The starting design is a nanobody (VHH) that rests against a largely helical patch of a nuclease from Hyphomicrobiales, using framework residues as well as its three CDR loops. Every structure and binding outcome here is computed, and nothing has been measured.

Target sequence: MNWKPISAAFLSVLSAVVYTHDASAGSCTAVARGACVIDGDTITVNRERIRIANVDAPEISRPKCDAERRLGLVAKRRLAELLAAGEPVIKRGDPDSGRIKDRYGRTLATITVNGKDVGEALISEMLARPWGGKRRSWCE

Starting binder: EVQLVESGGGLVQAGGSLRLFCAASGFTVSSYSIAWLRQAPGKRREWVALILPNGEIIYADSVKDRFTISRDNAKNTVSLQMNSLKPEDTAIYFCARGGSDEGPLWGQGTQVTVSS

Predicted complex (target, then binder):
């Protein structure tokens, strides 16, 4: 998702109140077709938060170490590249459990682009791990 | 036949250096992410360094500024230069390739022992 058009009034107000500290925080990497990548296993599509069901990616917002943050930033960028390579096909639901939403209200889904599962691509690039029901440390 | 073979391990005094090599056969190293990991006795395998197909490199905090991963596409190898070695760096070092539906491809590992 690109920046929305900003009216002169909003641009004026946003310039006055926008402090640089939030420019990078909470940001997502916009990709075509209304998708925006939050981190290596989370995207939004038209305001729907989607958790990619089969992967566990390093944390960016609350990492346990700097290496986790750095790997997470790479995973985020790589997911954006994978999603931009073609038209994503989003299959909602966790294939392992059948659940549609996780406990945080995110939609569980798998995503393919050009027939290739993006979660499996991240795992194969060592930028994510298979999801095993709980998070594993990236700092040990 | 697809394999990774580590070499260059050995015994070195603290403060010394070693260079490890990961030789690949059956695939091109520049087409895959290649990582170095290590496992000390009684500990879980620990990620050390990663080089992506596009050449981007990431290091674990514990080795940043002391270790350097590099890729030689002509020799089809990835290497790990380890400087300022500490006893805590003692471990079996493995290289691994991503990019397979069956999970990562692992080498057998090479022992690095750093004496104090």
């Amino acid at each position: 998702m690109n920046w929305k058009p900003i009216s002169a009034a909003f641009l004026s107000v946003l310039s006055a109140v926008v402090y640089t500290h939030d420019a990078s925080a909470g940001s997502c990497t916009a990709v075509a077709r209304g998708a925006c990548v939050i981190d290596g296993d989370t995207i939004t599509v038209n305001r729907e938060r989607i958790r990619i069901a089969n992967v566990d990616a390093p944390e960016i917002s609350r990492p346990k170490c700097d290496a986790e943050r750095r790997l997470g930033l790479v995973a985020k960028r790589r997911l954006a590249e994978l999603l931009a390579a073609g038209e994503p096909v989003i299959k909602r639901g966790d294939p392992d459990s059948g659940r549609i939403k996780d406990r945080y209200g995110r939609t569980l889904a798998t995503i393919t682009v050009n027939g290739k599962d993006v979660g499996e691509a991240l795992i194969s690039e060592m930028l994510a791990r298979p999801w095993g029901g709980k998070r594993r440390s990236w700092c040990e | 036949e697809v394999q990774l073979v580590e070499s260059g391990g050995g015994l070195v005094q603290a403060g010394g250096s070693l260079r490890l090599f990961c030789a690949a056969s059956g695939f091109t190293v520049s087409s895959y992410s290649i990582a170095w990991l290590r496992q000390a006795p009684g500990k879980r395998r620990e990620w050390v360094a990663l080089i992506l197909p596009n050449g981007e490199i990431i290091y674990a905090d514990s080795v940043k500024d002391r270790f350097t991963i590099s890729r030689d596409n002509a020799k089809n190898t990835v290497s790990l230069q380890m400087n300022s070695l500490k006893p805590e760096d003692t471990a079996i070092y493995f290289c691994a390739r991503g990019g397979s539906d069956e999970g990562p491809l692992w080498g057998q590992g090479t022992q690095v022992t750093v004496s104090s």

Numbering is sequential along each chain, with no antibody scheme. Binder W47 and I58 cover target A67, L71 and V74, while binder A35 and A96 lie against target M126. Binder E56 forms a salt bridge with target R77, and binder D61 hydrogen-bonds to the backbone of target D66 and A67. This design is the first baseline, and all substitutions are in the binder.

The first candidate combines A35→P in CDR1 with G99→R in CDR3, and predicted affinity falls sharply. In the baseline, A35 touches target M126 and G99 shares a backbone hydrogen bond with target S124. The candidate has no reliable pose, and the two effects cannot be separated here.

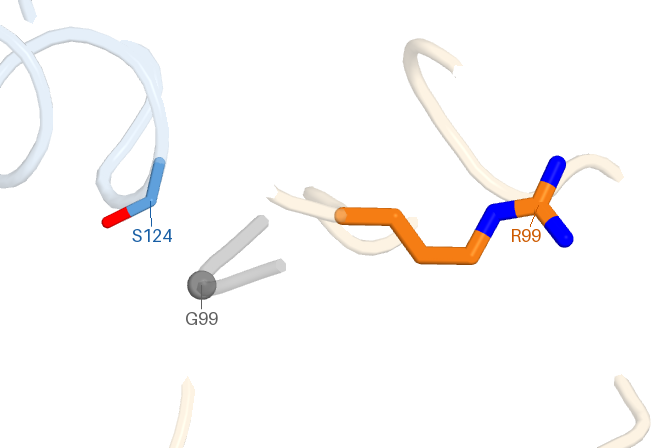
G99→R overlaid on the earlier pose near target S124, with the old residue gray, the new one orange and the target blue. These views use one predicted model apiece and draw its polar contacts as dashes; the text goes by what most predictions agree on, which may be fewer bonds.

L52→Y in CDR2 is inferior by the score. The leucine only grazes target V74, and the tyrosine candidate cannot be placed with confidence. A rigid aromatic ring may be too bulky for this spot.

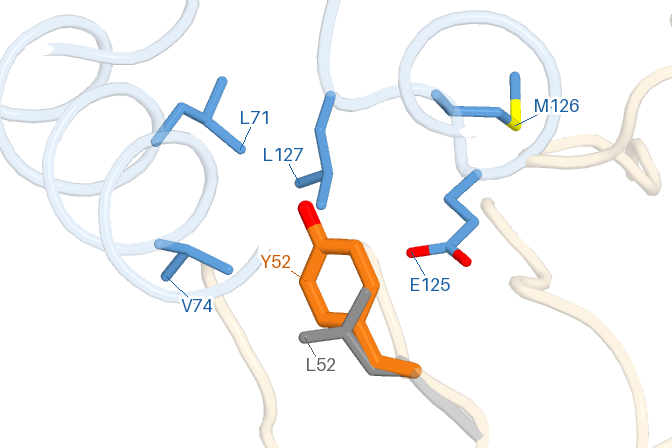
L52→Y overlaid on the earlier pose, with target L71, V74 and E125 to L127.

Together, A35→L and I58→W are predicted to destabilize the complex greatly. Both enlarge side chains already in contact, A35 with target M126 and CDR2's I58 with target L71 and V74. No dependable pose emerges, and crowding at either site is a plausible cause.

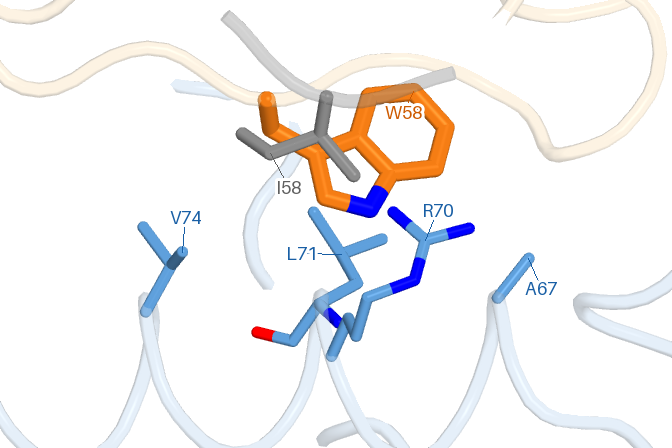
I58→W beside target A67, R70, L71 and V74.

With G99→R alone, predicted affinity rises, and this becomes the baseline. The backbone bond to target S124 gives way to light contact with target I123 and S124. Elsewhere, binder S33 and L50 settle onto target M126, and binder E56 onto target V74, so the gain may come from closer seating overall. The result also implicates A35→P in the first candidate's loss.

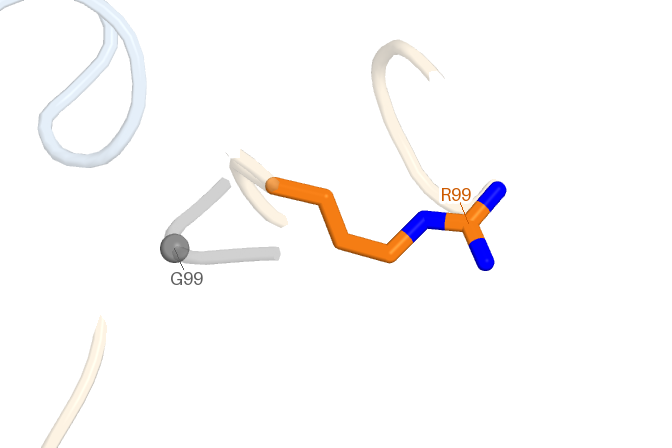
G99→R, with the old binder overlaid on the new pose.

L52→A lowers predicted affinity steeply. In this baseline the leucine lies against target L127, and trimming it leaves the binding pose uncertain. Since tyrosine also loses, a medium-sized aliphatic side chain seems to suit this part of CDR2.

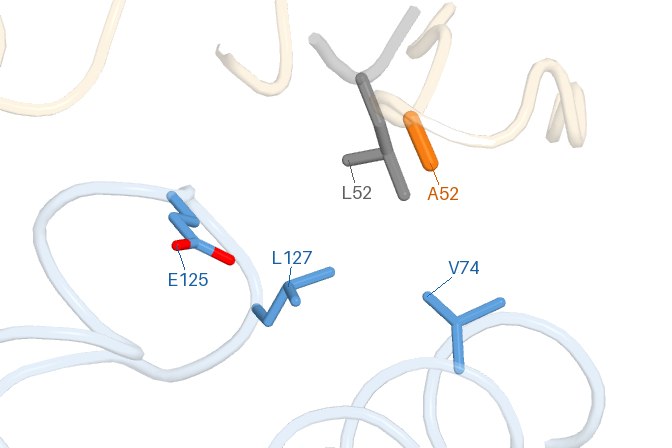
L52→A with target V74, E125 and L127.

The CDR3 pair G98→N and R99→L scores as inferior to the baseline. Glancing contacts become firmer, with N98 against target S124 and L99 against target I123 and M126, and the backbone of binder I57 gains a bond to target R70. However, binder S33, L52 and E56 lose their packing against target M126, L127 and V74 respectively, which may outweigh those gains.

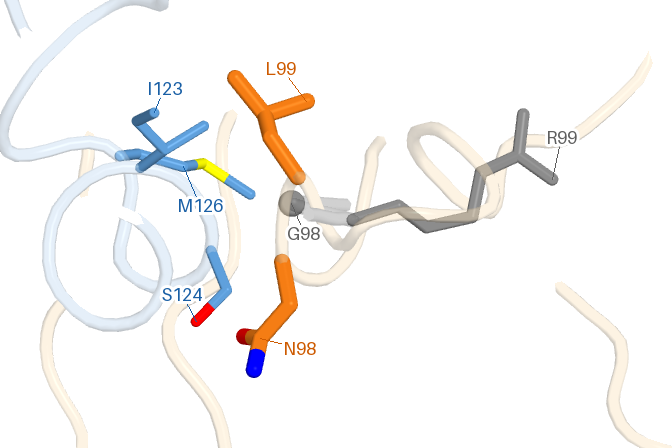
R99→L and G98→N with target I123, S124 and M126.

R99→L by itself is predicted to destabilize the complex strongly. Where arginine brushes target I123 and S124, leucine finds no lasting partner. The milder loss in the previous candidate suggests that N98 partly compensates for leucine here.

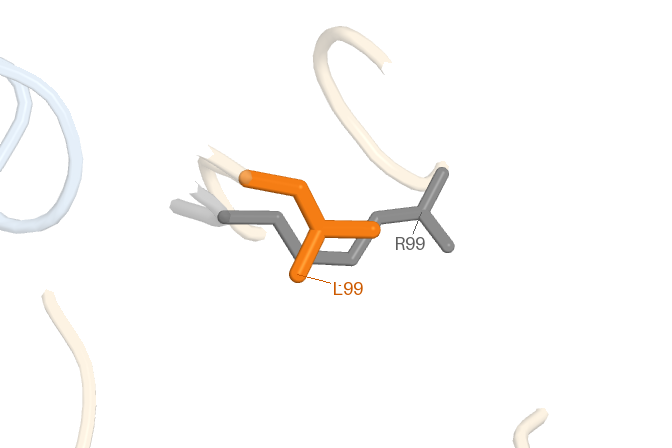
R99→L in the binder's CDR3.

For P104→L, toward the end of CDR3, predicted affinity falls. Both residues rest on target M126, so the contacts do not explain the difference. Proline's restricted backbone may help hold the loop in shape.

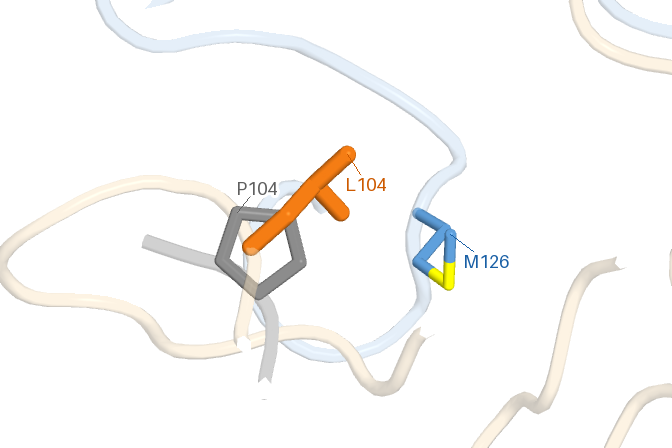
P104→L beside target M126.

The CDR2 substitution L50→R is far inferior by the score. Leucine makes a nonpolar contact with target M126, whereas the arginine candidate yields no trustworthy pose. Burying a long, charged side chain against methionine is probably costly.

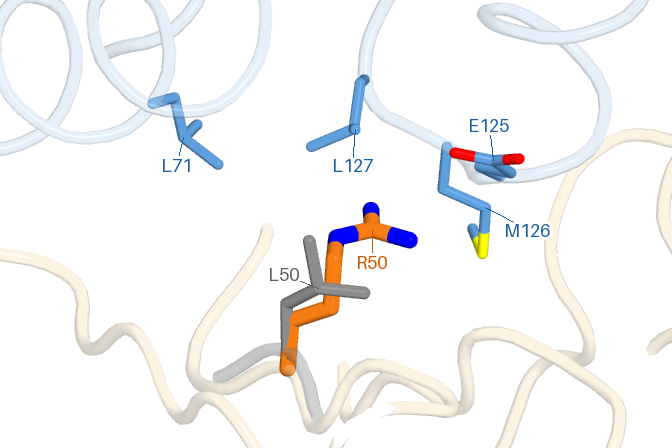
L50→R overlaid on the earlier pose, with target L71 and E125 to L127.

G98→S brings a large fall in predicted affinity. Glycine skims target S124 and M126, while serine leans on target E125. Binder W47 loses its hydrogen bond to the backbone of target W138, and binder L50 and E56 come away from target M126 and V74. Even a small added side chain here can apparently disturb distant contacts.

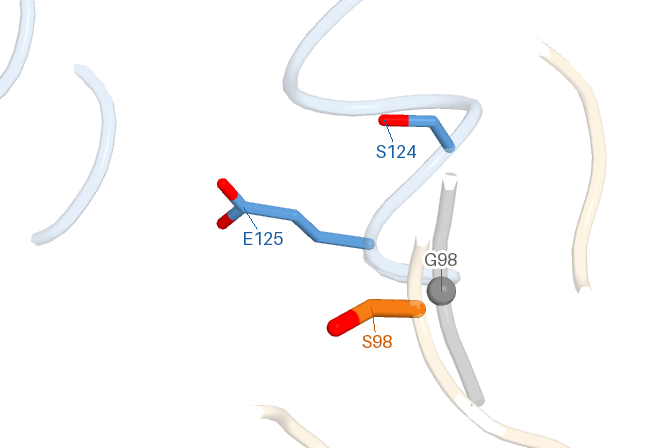
G98→S near target S124 and E125, with the old binder overlaid on the new pose.

Y59→W in CDR2 leaves predicted affinity essentially unchanged, and the baseline keeps tyrosine. Either residue bonds to target R70 through its backbone, which may explain why the ring matters little. Binder L52 and E56 lose contact with target L127 and V74 at no evident cost.

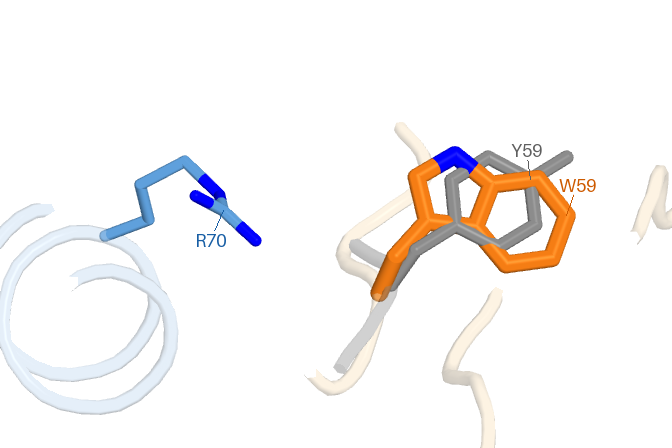
Y59→W beside target R70.

Combining I57→T in CDR2 with S100→F in CDR3 is predicted to stabilize the complex, and both are carried forward. Position 57 has no persistent target contact before or after. Position 100 moves from target E120 to target M126, R129 and W138, whose side chains offer broad surfaces for an aromatic ring. Binder R99 gains a salt bridge with target E120 and packing against target I123, and binder K64 now rests on target R70. The contacts suggest that F100 drives the gain, though neither substitution is tested alone.

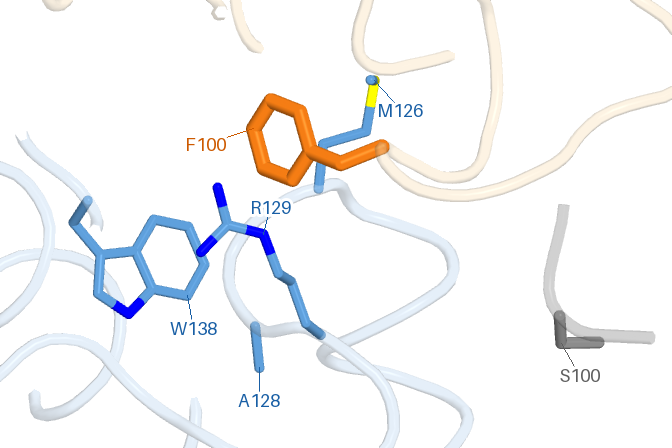
S100→F with target M126, A128, R129 and W138, the old binder overlaid on the new pose.

S33→G in CDR1, paired with G98→N, makes predicted affinity fall a long way. S33 lies against target E125 and M126 and bonds to the E125 backbone, whereas G33 makes a backbone bond with target S124. N98 replaces glycine's faint contacts with bonds to the backbone of target I123 and A128 and packing against target I123 and M126. The binder shifts, and despite some further new contacts, its D61 loses the bonds to target D66 and A67 and its K64 leaves target R70. The loops seem to gain at the framework's expense.

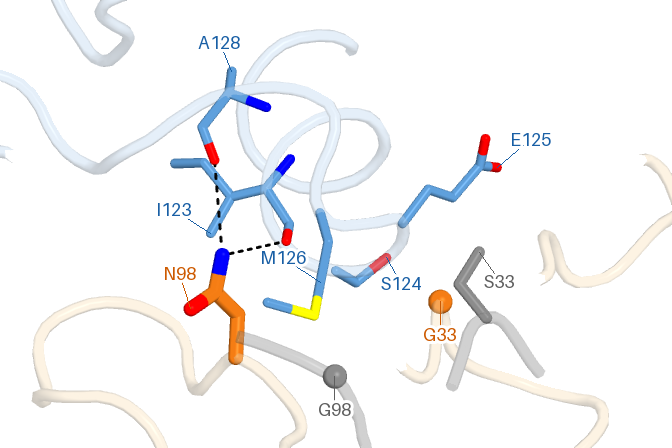
G98→N and S33→G with target I123 to M126 and A128.

A candidate carrying Y59→W and the CDR3 substitution D101→W is greatly inferior by the score. W59 keeps its backbone bond to target R70 and also leans on that residue. D101 sits at the edge of target P130 and R136, while W101 only grazes target E120. Binder F100 loses target M126, and binder K64 loses target R70. Because Y59→W is neutral on an earlier baseline, the likelier cause is D101→W, which swaps a small acid near an arginine for a bulky ring.

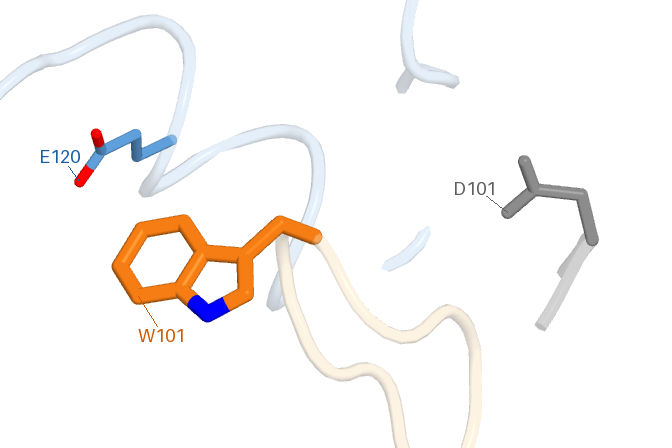
D101→W near target E120, with the old binder overlaid on the new pose.

E102→P in CDR3 is superior by the score and joins the baseline. Neither residue holds a target contact, and the salt bridge from binder R99 to target E120 disappears, so the contacts do not account for the gain. Proline may stiffen the loop in a useful conformation.

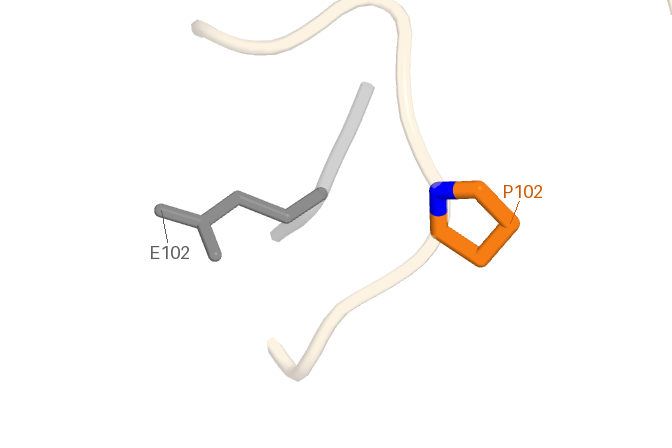
E102→P, with the old binder overlaid on the new pose.

S33→R with L50→F is predicted to destabilize the complex severely. R33 trades serine's bond to the backbone of target E125 for a salt bridge with that residue, but comes near the positive charge of target R78. F50 keeps leucine's contact with target M126 and also reaches target L71. The binder repositions, bringing its R44 near target R136 and breaking the contacts of its A60 with target E140 and its D61 with the backbone of target D66. Added bulk and charge repulsion could both contribute.

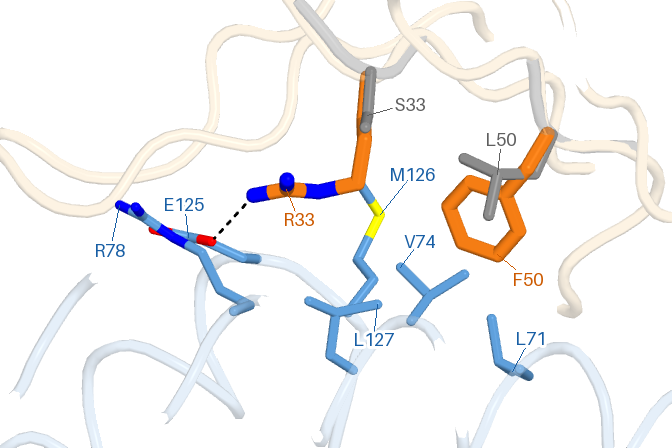
S33→R and L50→F with target L71, V74, R78 and E125 to L127, the old binder overlaid on the new pose.

The best design overall carries I57→T, G99→R, S100→F and E102→P. It is far superior to the start by the score, and its interface is modelled with confidence.

Final binder: EVQLVESGGGLVQAGGSLRLFCAASGFTVSSYSIAWLRQAPGKRREWVALILPNGETIYADSVKDRFTISRDNAKNTVSLQMNSLKPEDTAIYFCARGRFDPGPLWGQGTQVTVSS

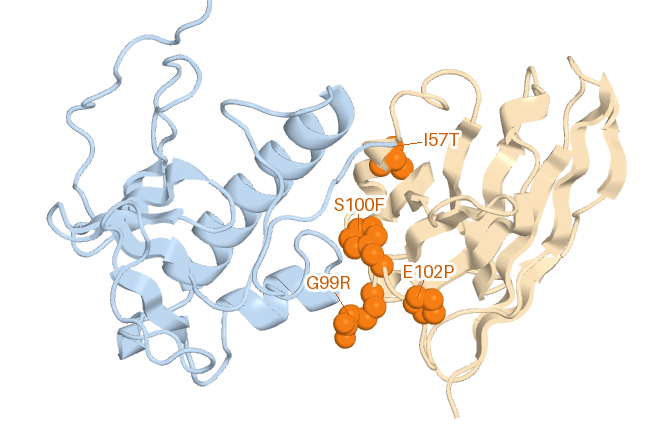
The final complex, with the target pale blue, the binder pale orange and the substituted side chains as orange spheres.

The predictions favor a binder that surrounds target M126 with small or nonpolar side chains: S33, A35, L50 and an aromatic F100, which also reaches target W138. Binder W47 and I58 supply a second hydrophobic patch over target A67, L71 and V74. Polar contacts border these patches, with binder E56 and D101 pairing with target R77 and R136, binder R38 and S62 engaging target E140, and binder D61 holding the backbone of target D66 and A67. Most of these polar roles are read from the model and not tested by substitution.

In the binder's loops, the predictions also prefer leucine at 52, arginine at 99 with glycine before it, and prolines at 102 and 104. They disfavor a positive charge at 50 and proline at 35 and, on the evidence of paired substitutions only, extra bulk at 33, 35, 50, 58 and 101. New local contacts tend not to raise predicted affinity when they loosen the existing packing around target M126 or pull the framework away from target D66 and A67.